The target is a BTB/POZ domain-containing protein, At4g08455-like, from Hydra vulgaris: MYDKPIDFSQQWLDSDTEIFVEDEALHVHKAVLILQSPVFKKMLCSEFKEKVDQRIALPGKTKASVVEMLKQIYPNPPKFNENSDIEPLLKLAREYQIDILTKKIEKELLRRPTNIDTLVLAQEFSLDKLAEKCISTISRNSFNTAKHHPKYKLLSSDNIVKISEAHINFLYTKFQINWS

The starting design is a 71-residue minibinder: MKKLSKEEKIAKFVAIFYKTLLDIADDFGESLEELDKKFGKRFIKALSGLAGVSPEKVDEIYEEEKKRIKK

Structure prediction before any mutation:
Amino acid sequence: MYDKPIDFSQQWLDSDTEIFVEDEALHVHKAVLILQSPVFKKMLCSEFKEKVDQRIALPGKTKASVVEMLKQIYPNPPKFNENSDIEPLLKLAREYQIDILTKKIEKELLRRPTNIDTLVLAQEFSLDKLAEKCISTISRNSFNTAKHHPKYKLLSSDNIVKISEAHINFLYTKFQINWS
Amino acid sequence: MKKLSKEEKIAKFVAIFYKTLLDIADDFGESLEELDKKFGKRFIKALSGLAGVSPEKVDEIYEEEKKRIKK
């Protein structure tokens, strides 16, 4: 168990559930899935065929991305690194409502540089803490150049206004000594 | 360097904010009037609290700057 990577392709530790993706079976534990995901709970605890067979199909998903999601919800999850493809994982976490995974990814993104690219991502996945940090950074460091960024037009008007409001607050705070 | 009154500083912040609304209207094809309705009161209240000036006075400055900036 310790130091051994999990091999989902075969029965292990009395696994009781199969996830079918790309015509392959991933062997998992029902308890882990239902604890982490209300969506998997509905799939596995309903009177639907998937509940009876203790099998669920994930059509349209890739094995690689589902395996990465599973690694993150089992004990001893791998650490994210600069090469980790975060966006597919965010999409899976949103679809299966794995809130702990979404927050874990947001915490990792908060450790990375924040910019308009990051704000677009935070906007799409409703990562409010990340969005707040991005707005603060953009408002202080790149307010005058932000509208020239290729992804600027992907931002909502609300977020663009928030950047302006944060910029004004920054200017006010910076010059507070001479406000008389 | 020239020292600005509190009201003149408020006017400069209003100008930054309203230009943001103009840029949104131009860049995204949105109604400036609707953007003003949606965000203007929130901004006036926030700036009033920040500057320690009544919301009514900030609103006056806001309306004056809109006229100055509008073509």

The site is a mostly helical surface near the target's C-terminus, where hydrophobic residues such as Phe143, Val161, Ile168 and Tyr172 lie among charged ones such as Lys147, Asp158 and Glu165. The binder lays two helices against it. Every mutation below is in the binder, and every residue numbered above 71 is the target's. All structures and binding outcomes here are computed predictions, not measurements.

Would a variant with Ile16 to Val and Phe43 to His outcompete the starting design for the target?

Result: No, it is predicted to lose badly. Ile16 in the first helix and Phe43 in the second both rest on the target's Ile168, and Ile16 also meets Phe143. The variant has no reliable placement. Shortening one side chain and making the other more polar may undo this hydrophobic cluster.

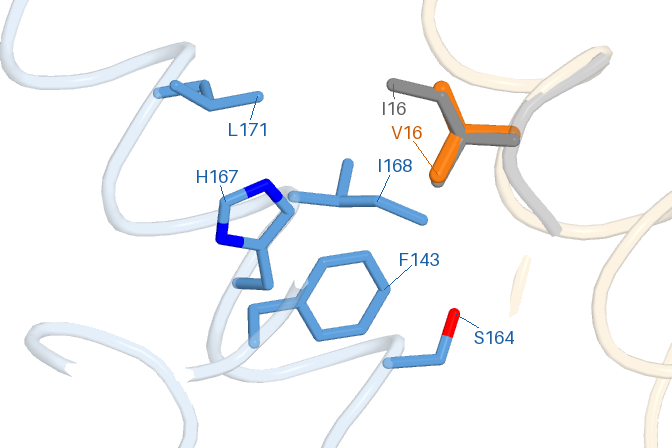
Ile16 to Val, with the old side chain gray, the new one orange, and target residues including Phe143 and Ile168 blue. Dashes in these pictures mark polar contacts in a single prediction; only those that persist from model to model count as bonds in the text.

How do Lys38 to Arg and Phe43 to Val change affinity?

Result: They are predicted to lower it sharply. Lys38, in the second helix, only grazes the target's Ser157, while Phe43 covers Ile168. No convincing complex emerges after the swaps. Valine may be too short to replace the ring, though the arginine could share the blame.

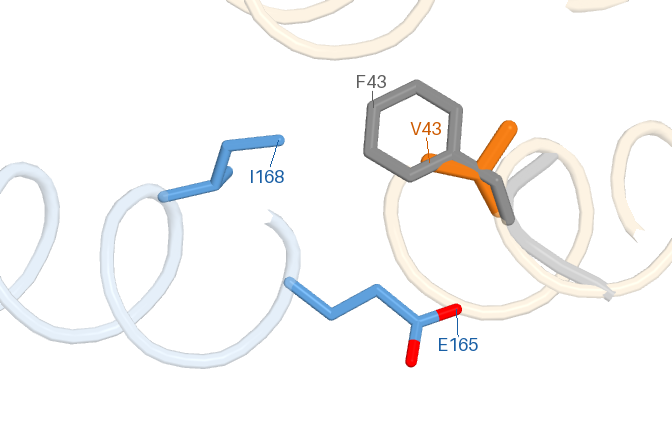
Phe43 to Val beside the target's Glu165 and Ile168.

Is Phe28 to Gln likely to strengthen binding?

Result: Yes, predicted binding improves. Phe28, in the first helix, lies against the target's Tyr152, Lys153 and Ile160. Glutamine trades that packing for a hydrogen bond to the backbone of Leu155, suggesting that a polar side chain suits this target loop. Elsewhere, the binder's Lys6 gains contact with Trp179. This becomes the best design so far.

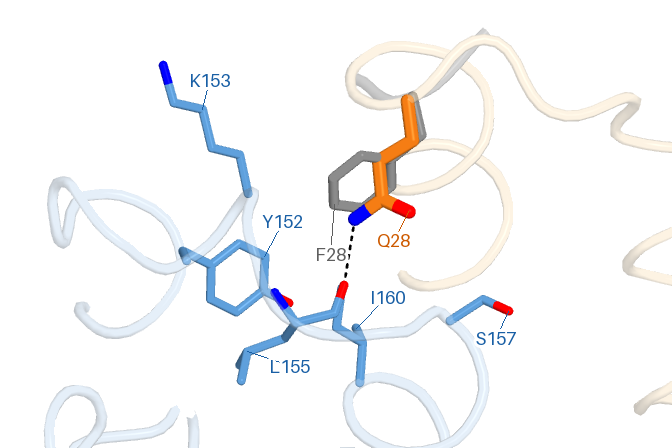
Phe28 to Gln among the target's Tyr152, Lys153, Leu155 and Ile160.

Would Lys38 to Arg with Phe39 to Leu outcompete the best design so far?

Result: No, it is expected to fall far behind. Phe39, in the second helix, spans the target's Ser157, Asp158 and Val161, whereas Lys38 hardly reaches Ser157. The variant cannot be placed with confidence. Leucine may lack the ring's breadth, but its effect is not separated from the arginine's.

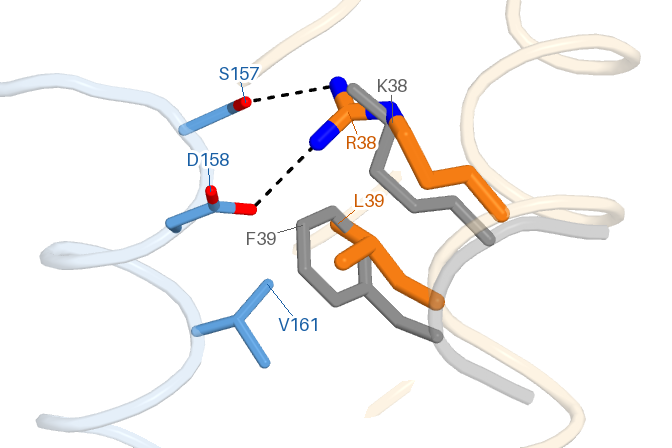
Phe39 to Leu and Lys38 to Arg near the target's Ser157, Asp158 and Val161.

What do Gln28 to Asn and Leu50 to Asn do to affinity?

Result: Predicted affinity stays about the same. The shorter Asn28 loses the hydrogen bond to the target's Leu155. In the second helix, Asn50 keeps leucine's packing and backbone hydrogen bond with Tyr172 and adds a hydrogen bond to Asn169. Loss and gain may cancel, and neither mutation is kept.

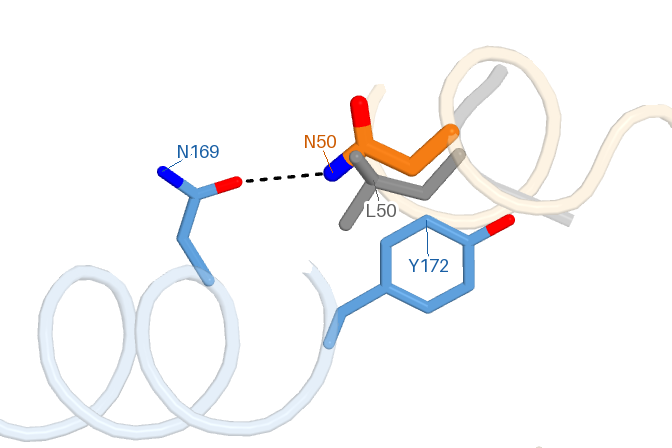
Leu50 to Asn beside the target's Asn169 and Tyr172.

Is Lys6 to Gln likely to tighten binding?

Result: No, it is predicted to be neutral. Lys6, early in the first helix, leans on the target's Trp179 and hydrogen bonds to its backbone. Glutamine retains only the packing, so that bond seems to add little. Lysine stays.

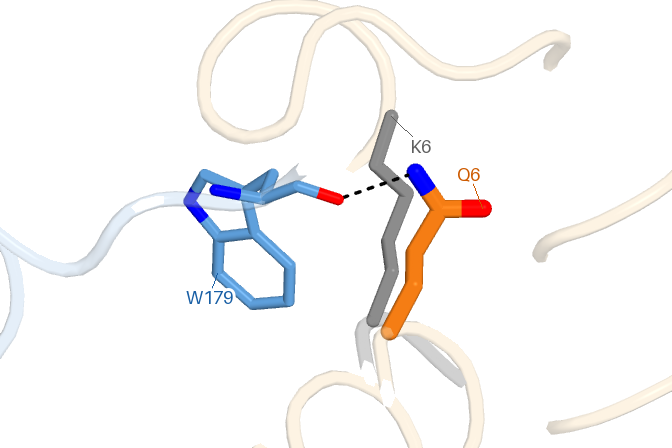
Lys6 to Gln next to the target's Trp179.

Would Ile16 to Leu with Phe39 to Leu beat the best design so far?

Result: No, its modelled binding is far weaker. The original residues cover two target patches, Phe143 and Ile168 for Ile16, and the area around Val161 for Phe39. With two leucines, no dependable binding arrangement appears. Both swaps preserve hydrophobicity, so shape probably matters at one or both positions.

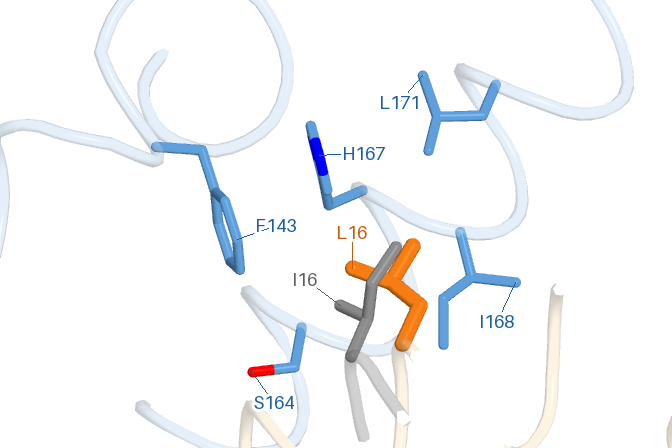
Ile16 to Leu near the target's Phe143, His167 and Ile168.

How do Lys45 to Arg and Ala51 to Val affect affinity?

Result: They raise predicted affinity. Both sit in the second helix, where neither residue at position 45 holds a lasting target contact. Ala51 touches the target's Trp179, while the larger valine settles on Tyr172, and the binder's Leu50 gains packing against Asn169. Better coverage around Tyr172 is a plausible cause, though valine is not tested alone. Both mutations carry forward.

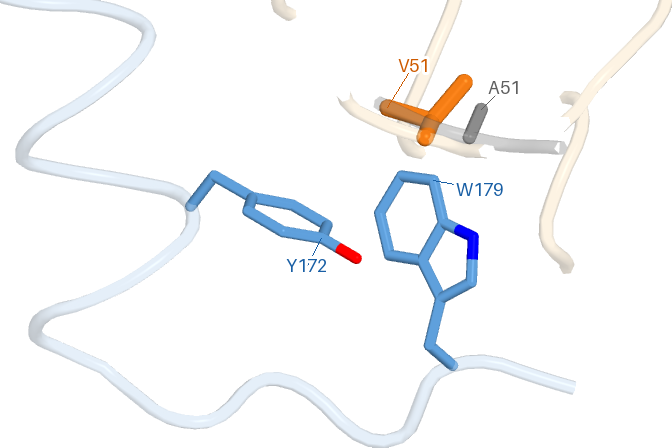
Ala51 to Val with the target's Tyr172 and Trp179.

Are Phe13 to Asp and Leu35 to Tyr likely to strengthen binding?

Result: No, they are predicted to weaken it greatly. Phe13, in the first helix, nestles among the target's Ile168, Leu171, Tyr172 and Trp179, while Leu35, in the second, just brushes Ser157. The variant finds no convincing fit. Burying a charge in that hydrophobic patch is the likelier culprit.

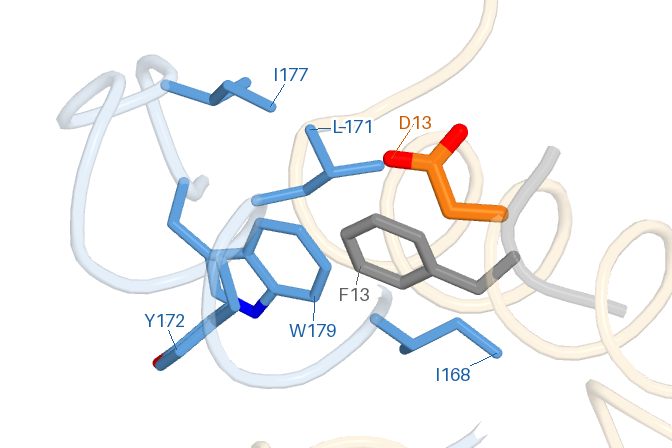
Phe13 to Asp, with the variant overlaid on the earlier design's pose, near the target's Ile168, Leu171 and Tyr172.

Would a variant combining Lys6 to Tyr, Phe13 to Val and Phe39 to Arg outcompete the best design so far?

Result: No, it is predicted to lose by a wide margin. Lys6 touches the target's Trp179, Phe13 the patch around Leu171, and Phe39 the patch around Val161. The new complex is too uncertain to read contacts from. Losing two aromatic rings probably costs much of the packing, but no single mutation can be blamed.

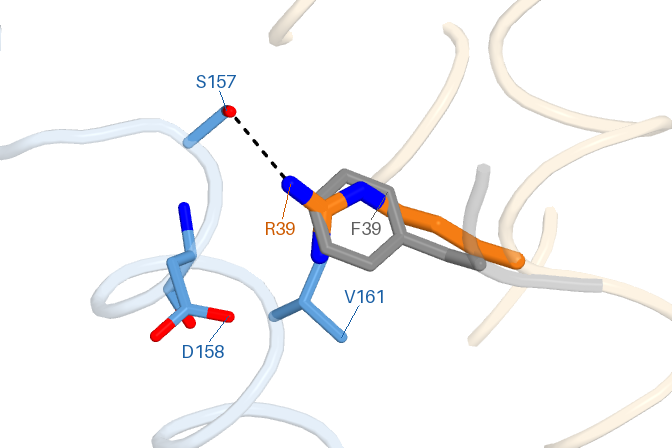
Phe39 to Arg by the target's Ser157, Asp158 and Val161.

How does Phe13 to Tyr change affinity?

Result: Computed affinity is essentially unchanged. Tyrosine still meets the target's Ile168, Leu171 and Tyr172, though no longer Trp179. The shared aromatic ring appears to do the work, with the hydroxyl tolerated. Phenylalanine stays.

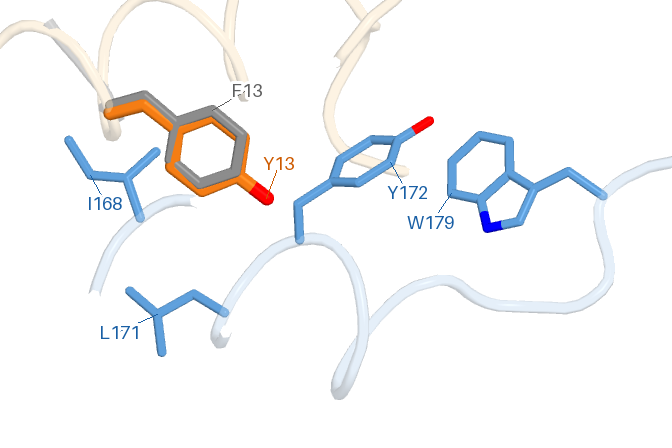
Phe13 to Tyr among the target's Ile168, Leu171, Tyr172 and Trp179.

Are Lys9 to Met, Ile10 to Val and Asp27 to Ile likely to improve binding?

Result: Yes, stronger binding is predicted. All three lie in the first helix. Lys9 touches the target's Trp179 and hydrogen bonds to the backbone of Asn178, whereas methionine lies against Tyr172 and Phe175. Ile27 reaches Tyr152 and Lys153, where aspartate has no stable contact. Position 10 has none before or after.

The binder's Lys3 also picks up Trp179, and its Gln28 gains a hydrogen bond to the backbone of Lys153. New hydrophobic packing on the target's aromatic rings may explain the gain, but the credit belongs to the set. All three are kept.

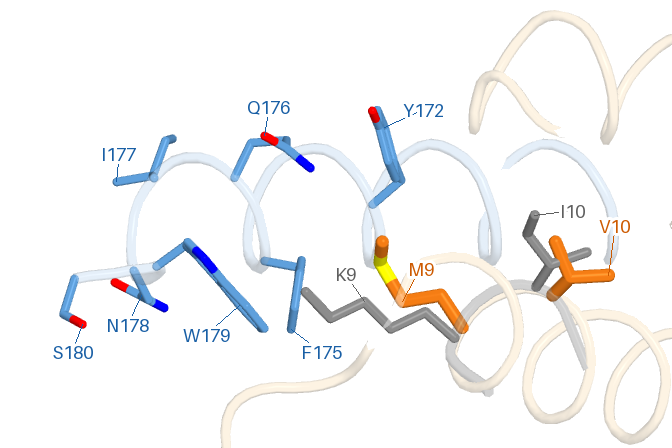
Lys9 to Met and Ile10 to Val with the target's Tyr172, Phe175, Asn178 and Trp179.

Would the Ile16 to Tyr variant outcompete the best design so far?

Result: No, it is expected to bind far more weakly. Tyrosine keeps isoleucine's contacts with the target's Phe143 and Ile168 and adds His167, so the contacts alone do not explain the drop. The bulky, polar-tipped ring may fit this space poorly.

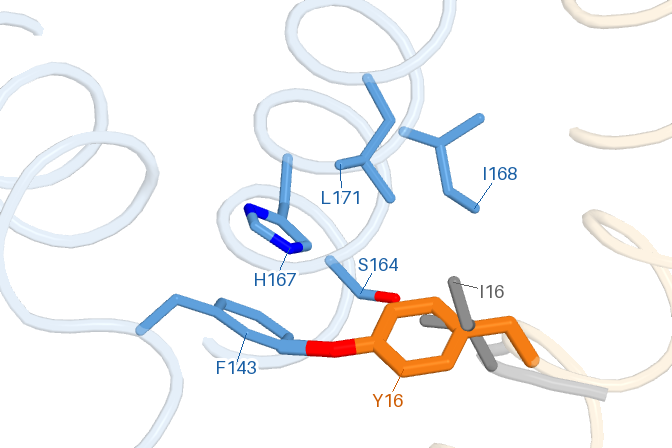
Ile16 to Tyr beside the target's Phe143, His167 and Ile168.

What happens to affinity with Met1 to Ser and Ser31 to Asp?

Result: It is predicted to stay about level. Both are loop positions. Met1 only skims the target's Asn178, and neither Ser31 nor the two replacements engage the target consistently, which probably leaves little to gain or lose. Neither mutation is kept.

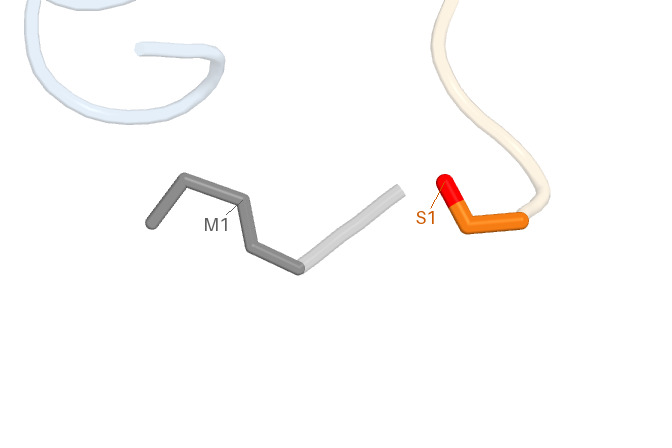
Met1 to Ser, with the old binder overlaid on the new pose and no target residue near enough to draw.

Is Lys3 to Glu likely to strengthen binding?

Result: No, the prediction is neutral. Lys3, in the binder's opening loop, rests on the target's Trp179. Glutamate gives that up, while the binder's Asp23 gains packing against Lys147. The tryptophan contact looks dispensable, or is offset. Lysine stays.

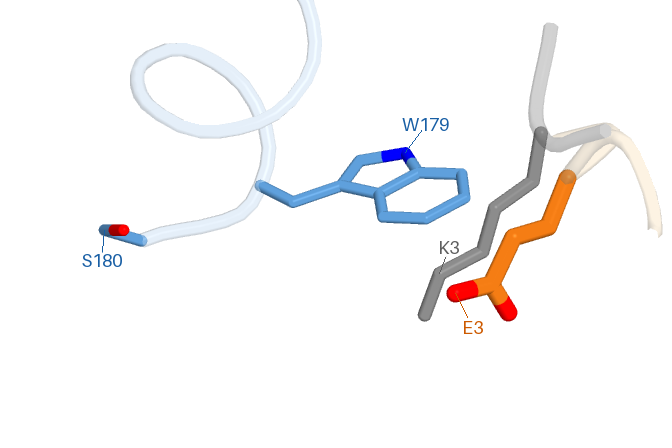
Lys3 to Glu near the target's Trp179 and Ser180.

The best design overall carries Lys9 to Met, Ile10 to Val, Asp27 to Ile, Phe28 to Gln, Lys45 to Arg and Ala51 to Val. It is predicted to bind far better than the start, with a confidently modelled interface.

Its sequence is: MKKLSKEEMVAKFVAIFYKTLLDIADIQGESLEELDKKFGKRFIRALSGLVGVSPEKVDEIYEEEKKRIKK

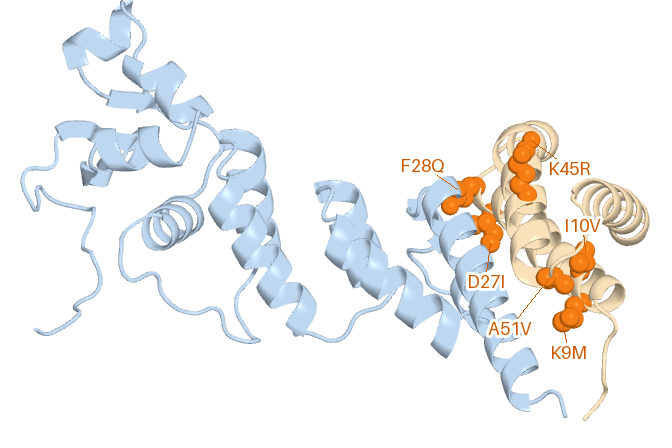
The final complex, with the target pale blue, the binder pale orange, and side chains that differ from the start as orange spheres.

What does this target want from a binder? The predictions favor a closely fitted hydrophobic core. On the binder, that means an aromatic ring at position 13 (Phe or Tyr), Ile16 and Phe43 around the target's Ile168, and Phe17 and Phe39 on Val161. Polar contacts accompany this core in the final model, though their worth is not tested separately: the binder's Thr20 hydrogen bonds to Ser164, and its Asp23, Lys38 and Arg42 form salt bridges with Lys147, Asp158 and Glu165, respectively.

The predicted gains come at the two ends of the site. At one, the binder's Gln28 offers hydrogen bonds to the target backbone, and Ile27 covers Tyr152 and Lys153. At the other, its hydrophobic Met9 and Val51 join Leu50 around Tyr172. Only Gln28 is shown to help on its own.

The predictions argue against tyrosine at binder position 16. They also disfavor every tested combination that replaces Ile16 or puts a smaller or charged side chain at 13, 39 or 43. The swaps tried at 1, 3, 6 and 31 make little predicted difference.